Student: The target is the anaerobic ribonucleoside-triphosphate reductase activating protein from Clostridium, or possibly one domain of it.

Target sequence: MEKIRVGGIIDNSLANGKGLRTVLFLSGCLHKCEGCHNKELQDFDFGVDMTEEEIFARIEKNAGVIKGITLSGGDPMEQPAKLINLCRKIRALDLDIWCYTGYSFEEVLKSEEKLALLKEVDVLVDGRFDLKLKSEKVKYRGSSNQRIIDVKESLKTNEIVEIIF

Starting nanobody: QVQLVESGGGLVQAGGSLRLSCAASGRSIVIYGMAWFRQAPGKEREFVAAVNLEDTTRYADSVKGRFTISRDNAKNTVFLQMNSLKPEDTAVYYCAALLGLKNLRREENYDYWGQGTQVTVSS

Predicted starting complex, target first:
């Protein structure tokens, strides 16, 4: 039975995307950003294995109070195929999906597997955390080089559509 | 790198139909915006039709309602069904692939091109 390596879950967060959200922290990241807030999550072996069903059940129990979920942690785009089915089930609950990634939107578009996950995501926050560009004035981002992208509108219009807060 | 090879061109009478195919190799077409352009003798190459990553289609006004672009990702192939052909549709037809999110109608945005296939529509 295939399992997802989960570094942590926050059932209710206001800091990881717009609205009250359940945050799923996936383990594993190849970026190794300087000043990374989640150093342990870079390790693909960190955390615990959970089935898709176990993760979905936890999110479903909280569905009445949250606006959506956020995929974060290491980098969800390191294991995109494992998340697609879970995301589809979450969307069926009328919950939106935010995804944080160190890859750029342009890099994600070049990978068949990453693109497949991207198509299930409503908002992508792209770009590596850059300590030199750290800013407390930017919402839902750690550094000013990161973008908050409306995935559905971007794919529909064939141009990157950023969300302004 | 994706390689594109067009086929299905030929001579057809006005009012007839023709189906062009564009076989892709090297990379999956799933990640590309795909398009057909055409160039008639003595004219600049012009946009015909495109399909984006979400399978939304765009058409030049001159072919709208007569031509249909489609893709079959499993066969890694793009098609152009051309119905109600007119002599002014006579041209070399090119398949093209665009990586990224850019205006699908502008030929300068396309990174990869096929060799072209001749379509000739007689009166």
């Amino acid at each position: 039975m295939e399992k997802i390596r989960v570094g942590g879950i926050i059932d209710n967060s206001l800091a990881n995307g717009k609205g009250l959200r359940t945050v799923l922290f996936l383990s594993g990241c190849l970026h190794k950003c300087e000043g990374c807030h989640n150093k342990e999550l870079q390790d693909f072996d960190f955390g615990v294995d959970m089935t898709e069903e176990e993760i979905f059940a936890r999110i479903e129990k909280n569905a009445g109070v949250i606006k959506g979920i956020t995929l974060s942690g290491g980098d969800p785009m390191e294991q995109p195929a494992k998340l697609i089915n879970l995301c589809r089930k979450i969307r069926a609950l009328d919950l939106d999906i935010w995804c944080y990634t160190g890859y750029s939107f342009e890099e994600v578009l070049k990978s068949e597997e990453k693109l497949a996950l991207l198509k299930e995501v409503d908002v992508l926050v792209d770009g590596r955390f850059d300590l030199k560009l750290k800013s407390e004035k930017v919402k839902y981002r750690g550094s000013s080089n990161q973008r908050i992208i409306d995935v559905k509108e971007s794919l529909k219009t064939n141009e990157i559509v950023e969300i302004i807060f | 790198q994706v390689q594109l090879v067009e086929s299905g061109g030929g001579l057809v009478q006005a009012g007839g139909s023709l189906r062009l195919s564009c076989a892709a190799s090297g990379r999956s077409i799933v990640i590309y915006g795909m398009a057909w352009f055409r160039q008639a003798p003595g004219k600049e190459r012009e946009f015909v039709a495109a399909v984006n990553l979400e399978d939304t289609t765009r058409y030049a006004d001159s072919v709208k309602g007569r031509f249909t672009i489609s893709r079959d990702n499993a066969k890694n192939t793009v098609f152009l069904q051309m119905n109600s052909l007119k002599p002014e549709d006579t041209a070399v037809y090119y398949c093209a692939a665009l990586l990224g999110l850019k205006n699908l109608r502008r030929e300068e945005n396309y990174d990869y091109w096929g060799q072209g296939t001749q379509v000739t529509v007689s009166s």

Tutor: All structures and binding outcomes here are computed predictions, with nothing measured in an assay.

Student: Numbering sequentially along each chain, the first round is E54V in the binder's CDR2. How does it affect the favourability of binding?

Tutor: Predicted favourability goes up, so this becomes the working design. Val54 rests against the target's Leu155, as Glu54 does, and a hydrophobic side chain plausibly suits that leucine better than a charged one. Elsewhere, binder Thr56 gains a hydrogen bond to the backbone of target Lys156, while binder Arg27 loses one to the backbone of target Lys110.

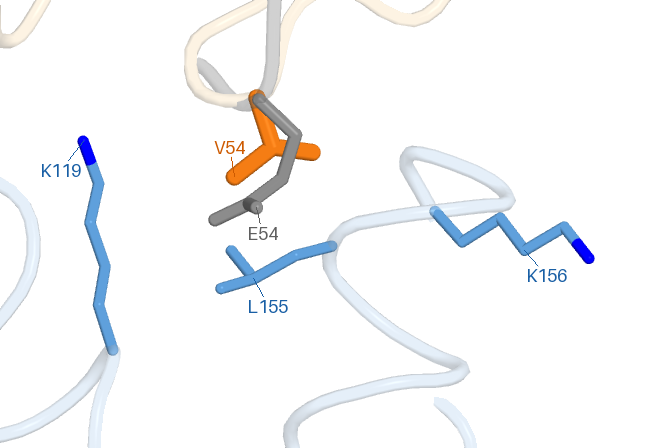
E54V near target Lys119, Leu155 and Lys156, with the old side chain gray, the new one orange and target residues blue. In every panel, a dashed line is a polar contact in that particular model; the text counts only contacts that most of the models share.

Student: Do G100I and L104T together, both in CDR3, gain or lose affinity?

Tutor: They lose a great deal of predicted affinity. Gly100 grazes the target's Leu109, and Ile100 only grazes its Lys110. The shorter Thr104 gives up most of Leu104's contact with target Asn158, and binder Leu101 pulls away from target Ser154 and Leu155. Either mutation could be responsible, and neither is kept.

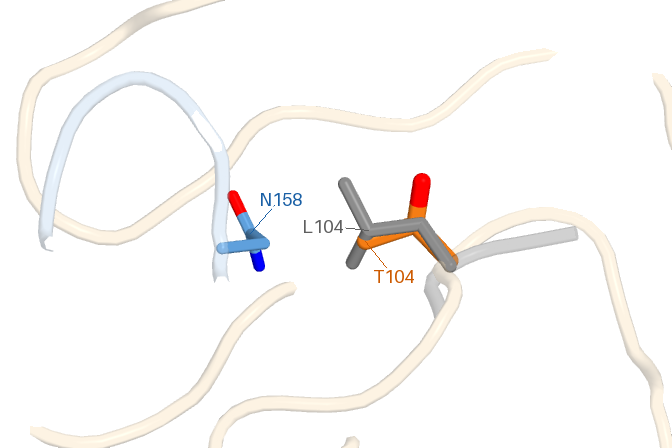
L104T beside target Asn158.

Student: Is L104H on its own deleterious to binding?

Tutor: No, it is predicted to be about neutral, so Leu104 stays. Histidine lies against the target's Asn158 just as leucine does, which suggests this polar neighbour doesn't demand a purely hydrophobic partner. A few surrounding contacts rearrange, to no net benefit.

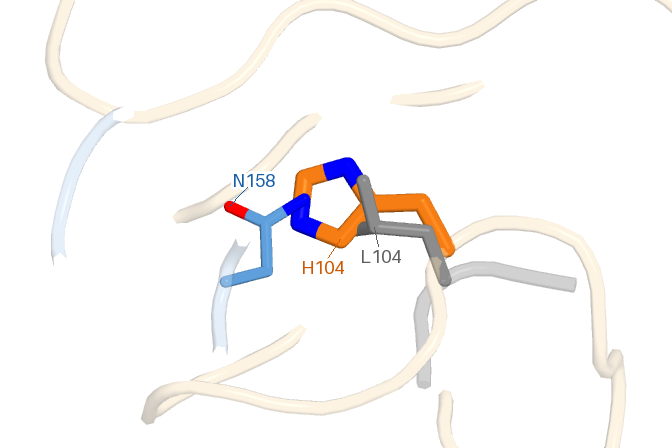
L104H beside target Asn158.

Student: Is the T56R variant, in CDR2, a weaker or stronger partner?

Tutor: Apparently neither, in the prediction, and Thr56 stays. Arginine trades threonine's hydrogen bond to the backbone of target Lys156 for packing against that residue, but brings two positive charges close together. The gain and the costs may roughly cancel.

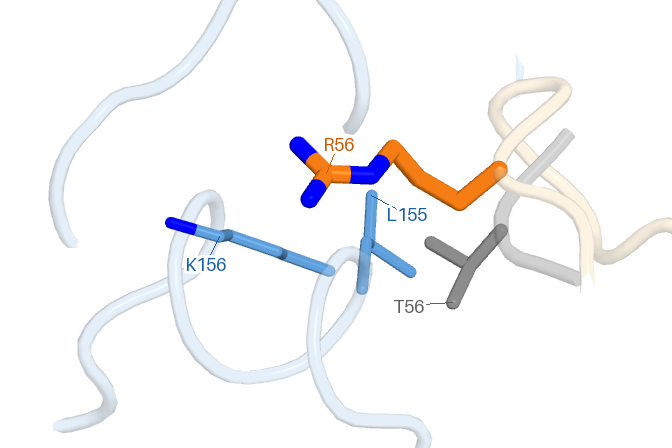
T56R near target Leu155 and Lys156.

Student: What does I31A, in CDR1, do to the favourability of binding?

Tutor: It goes down in the model, so the mutation is dropped. Ile31 lies against the target's Lys110 and Glu112, whereas alanine only brushes its Leu109 and Leu115. Even charged residues have carbon stems to pack against, and alanine is probably too short to use them. Binder Leu53 also loses its backbone hydrogen bond to target Lys119.

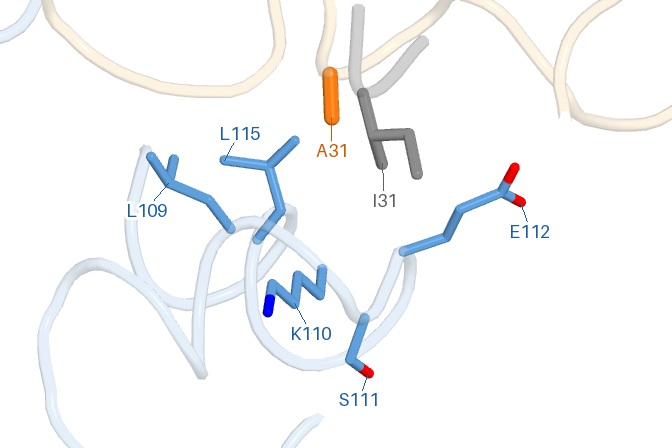
I31A among target Leu109, Lys110, Glu112 and Leu115.

Student: Does pairing G33A in CDR1 with G100L in CDR3 lose or gain affinity?

Tutor: It gains predicted affinity, and both mutations enter the working design. Where Gly100 hardly reaches the target's Leu109, Leu100 settles against Glu106, Leu109 and Lys110 on a target helix. Binder position 33 has no steady target contact before or after. The new packing is a tempting explanation, but this round cannot separate the two mutations.

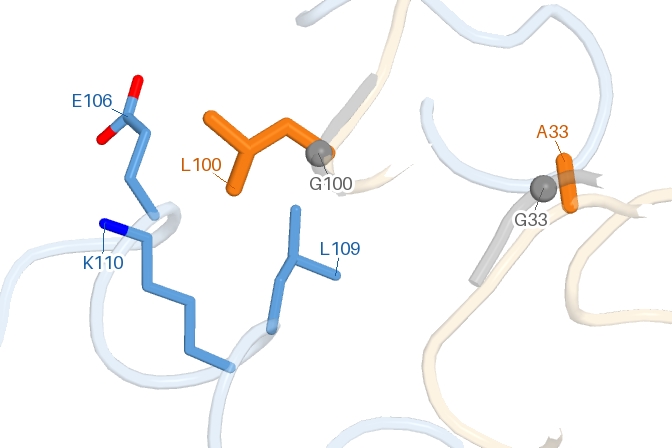
G100L and G33A, with target Glu106, Leu109 and Lys110.

Student: Is L53A, in CDR2, harmful to binding?

Tutor: Yes, it is predicted to be severely harmful, and Leu53 stays. The variant cannot be placed on the target with any confidence. Leu53 hydrogen-bonds to target Lys119 through its backbone, which alanine also has, so that contact doesn't explain the result. Perhaps the side chain supports the loop or fills space near the target's leucines.

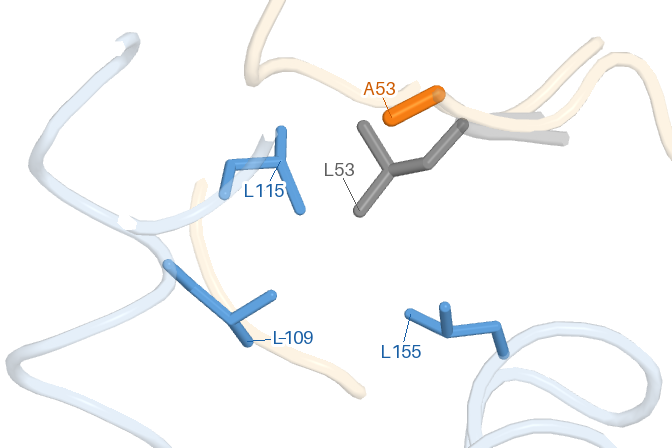
L53A near target Leu109, Leu115 and Leu155.

Student: Does L101R, in CDR3, make a weaker or stronger partner?

Tutor: Far weaker, the model suggests, and it is discarded. Leu101 nestles among the target's Phe105, Leu109, Ser154, Asn158 and Glu159, while the arginine variant has no reliable binding arrangement. A long, charged side chain probably fits this partly hydrophobic pocket badly, even with a glutamate nearby.

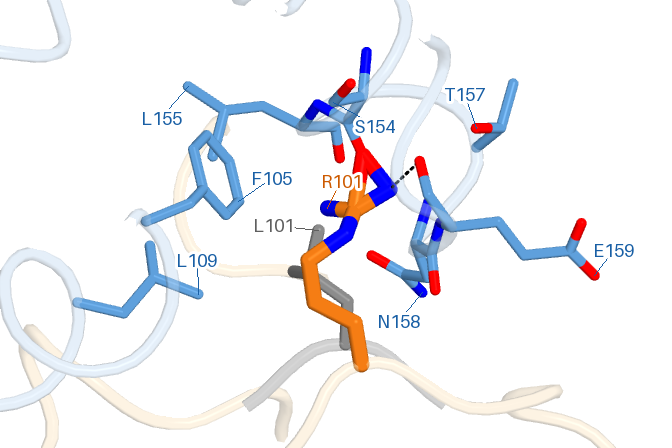
L101R among target Phe105, Leu109, Ser154, Asn158 and Glu159.

Student: How does the favourability of binding respond to L100K?

Tutor: It falls sharply in the prediction, so Leu100 remains. Lysine abandons leucine's place against the target's Glu106, Leu109 and Lys110 and merely skims its Asn158. No salt bridge to Glu106 appears. The charge may be unwelcome beside that leucine and lysine, and hydrogen bonds regained elsewhere don't make up the difference.

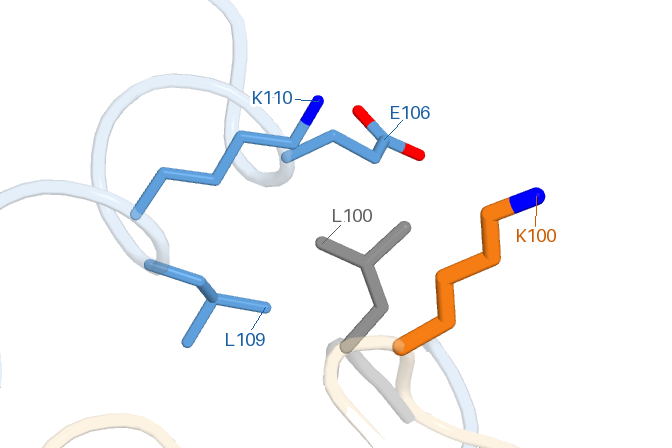
L100K near target Glu106, Leu109 and Lys110.

Student: Does N52M, in CDR2, gain or lose affinity against the working design?

Tutor: It loses predicted affinity and is set aside. Asn52 hydrogen-bonds to the target's Asn158 and to the backbone of its Leu155 and Lys156. Methionine packs against Lys156 and Asn158 but cannot replace those bonds. Binder Arg58 and Lys102 pick up hydrogen bonds to the target, apparently not enough to compensate.

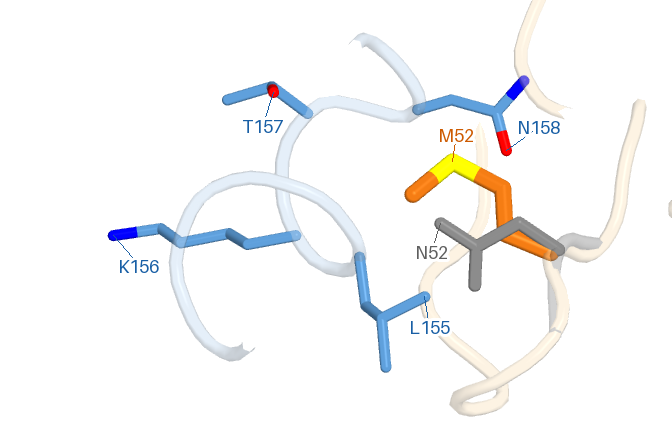
N52M near target Leu155, Lys156 and Asn158.

Student: Is L100N deleterious?

Tutor: Yes, it is predicted to be, and it isn't kept. Asparagine only brushes the target's Glu106 and Leu109 and no longer packs against its Lys110. It is close to leucine in size but polar, which suggests that this helix face favours a hydrophobic side chain.

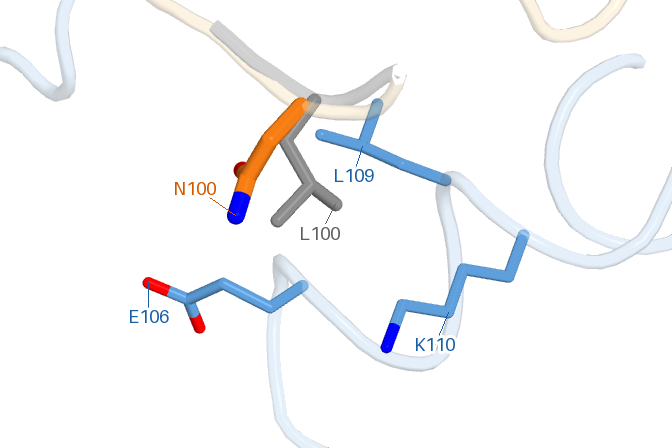
L100N near target Glu106, Leu109 and Lys110.

Student: With L99I and L101I together in CDR3, is the binder a weaker or stronger partner?

Tutor: Much weaker, by the prediction, so both leucines stay. Ile99 keeps Leu99's contact with target Lys110. Ile101 keeps most of its pocket but misses target Ser154, and binder Leu100 slips off target Leu109. Isoleucine branches closer to the backbone, which may disturb the loop's fit, though the loss can't be pinned on either mutation.

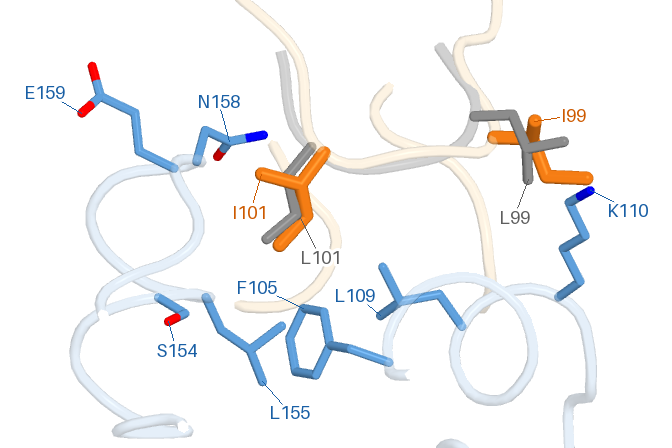
L99I and L101I near target Phe105, Leu109, Lys110 and Ser154.

Student: How does T56I affect the favourability of binding?

Tutor: Predicted favourability rises, and Ile56 joins the working design. By now Thr56 makes only glancing contact with the target's Lys156. Isoleucine packs against it, presumably along the lysine's carbon stem, without the like charge that arginine brings. Binder Leu101 also regains contact with target Leu155, although binder Asn52 loses its bond to the Lys156 backbone.

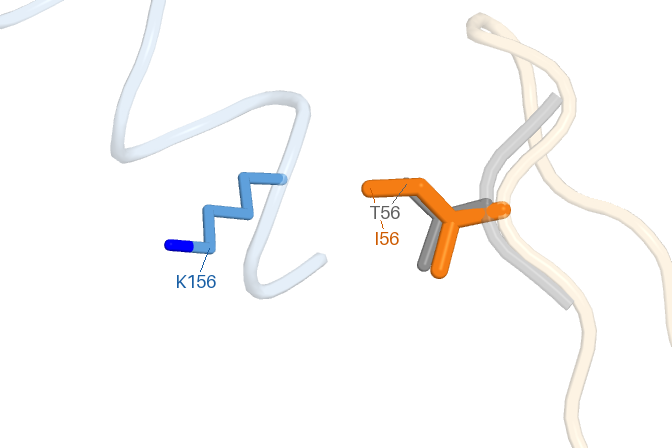
T56I beside target Lys156.

Student: Is affinity gained or lost with I31G?

Tutor: The prediction is a heavy loss, and Ile31 stays. Isoleucine covers the target's Lys110, Glu112 and Leu115, while glycine scarcely meets Leu115. Binder Leu100 also comes off target Leu109 and Lys110, and binder Leu53 loses its bond to target Lys119. Taken with alanine, this suggests that bulk at position 31 helps seat the neighbouring loops.

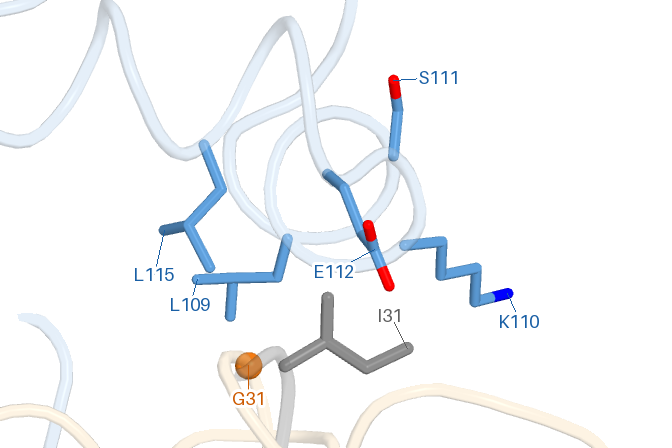
I31G near target Leu109, Lys110, Glu112 and Leu115.

Student: Does N52I harm binding?

Tutor: Yes, badly, in the model, so Asn52 is retained. No trustworthy complex emerges for the variant. Like methionine, isoleucine cannot make asparagine's hydrogen bonds to the target's Asn158 and Leu155 backbone, and its stiffer, branched shape may be harder to accommodate.

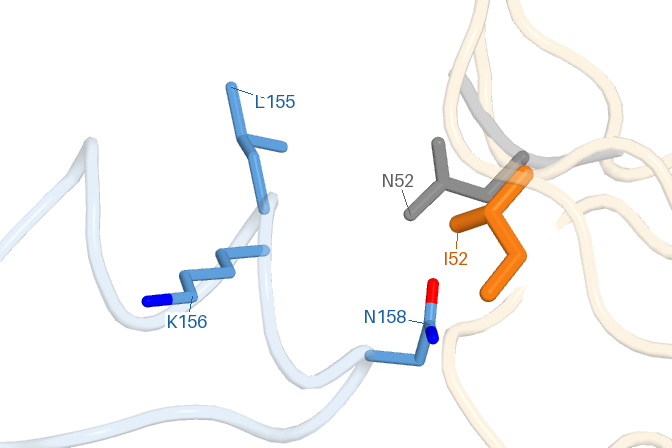
N52I, laid onto the earlier design's pose, near target Leu155, Lys156 and Asn158.

Student: Do V54A and L104Y together give a weaker or stronger partner?

Tutor: Far weaker, it appears from the prediction, and neither is carried forward. Ala54 has little of valine's contact with target Leu155, and Tyr104 has little of leucine's with target Asn158. Alanine may be too small and tyrosine too bulky, but their separate effects are unknown.

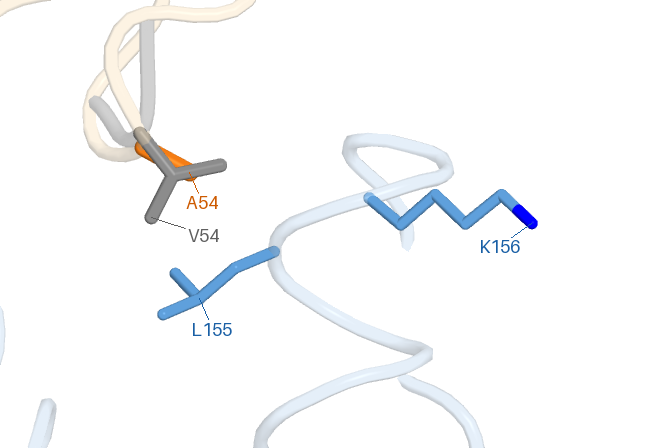
V54A near target Leu155 and Lys156.

Student: What happens to the favourability of binding with L100G?

Tutor: It is predicted to drop, so Leu100 stays. The packing against the target's Glu106, Leu109 and Lys110 shrinks to a light touch on Leu109, and binder Leu101 loses contact with target Leu155. Because binder Ala33 is still present, this round isolates the leucine as a contributor. Whether Ala33 helps remains open.

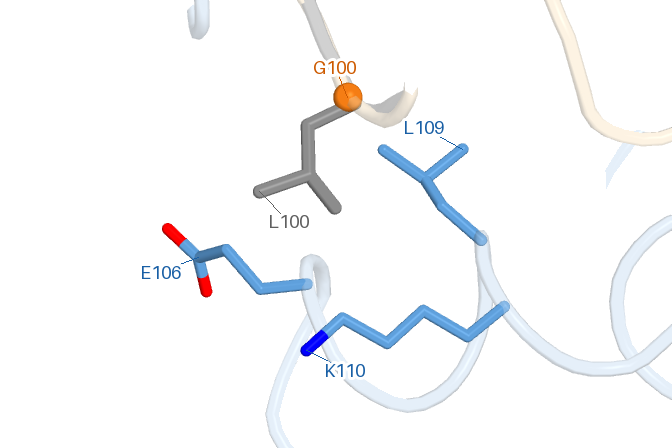
L100G near target Glu106, Leu109 and Lys110.

Student: Does L101F gain or lose affinity?

Tutor: It loses much predicted affinity and is dropped. Phenylalanine touches the same target residues as leucine, including Phe105, Leu109 and Leu155, so those contacts don't explain the loss. The backbone hydrogen bond between binder Lys102 and target Asn158 disappears, hinting that the larger ring displaces the loop.

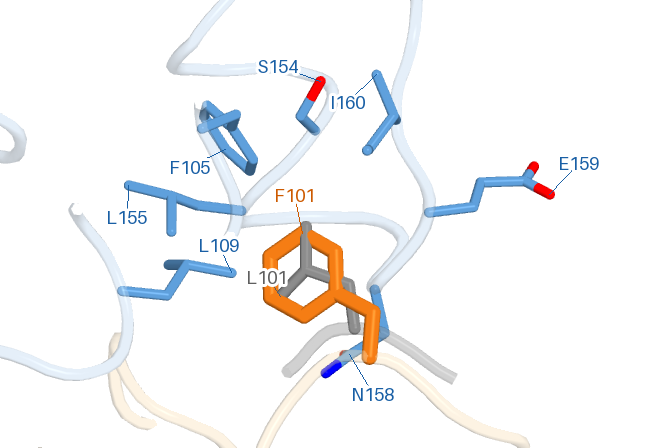
L101F among target Phe105, Leu109, Ser154, Leu155, Asn158 and Glu159.

Student: Which design is best overall?

Tutor: The one carrying G33A, E54V, T56I and G100L. It is predicted to bind far better than the starting nanobody, and its interface is modelled with confidence.

Final sequence: QVQLVESGGGLVQAGGSLRLSCAASGRSIVIYAMAWFRQAPGKEREFVAAVNLVDITRYADSVKGRFTISRDNAKNTVFLQMNSLKPEDTAVYYCAALLLLKNLRREENYDYWGQGTQVTVSS

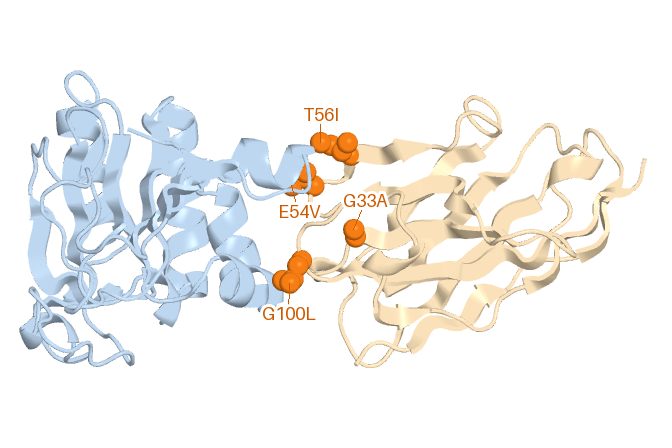
The final complex, with the target pale blue, the binder pale orange and side chains that differ from the start as orange spheres.

Student: So what does this target want from a binder?

Tutor: The predictions favour well-fitted aliphatic side chains around a few hydrogen bonds. In the binder's CDR3, Leu101 fills the pocket by the target's Phe105 and Leu109, and Leu100 covers its Glu106, Leu109 and Lys110. The backbone of binder Lys102 bonds to target Asn158, beside which either leucine or histidine serves at binder position 104.

In CDR1, the predictions favour the bulk of Ile31 against target Lys110, Glu112 and Leu115. In CDR2, they favour polar Asn52 for bonding to the target's Asn158 and Leu155 backbone, leucine at 53, Val54 against target Leu155, and uncharged Ile56 against target Lys156.

They disfavour shrinking binder positions 31, 53 or 100, putting a positive charge at 100 or 101, making 100 polar, and replacing Asn52 with a hydrophobic residue. Hydrophobicity alone is not enough at 101, where even phenylalanine is predicted to do far worse than leucine.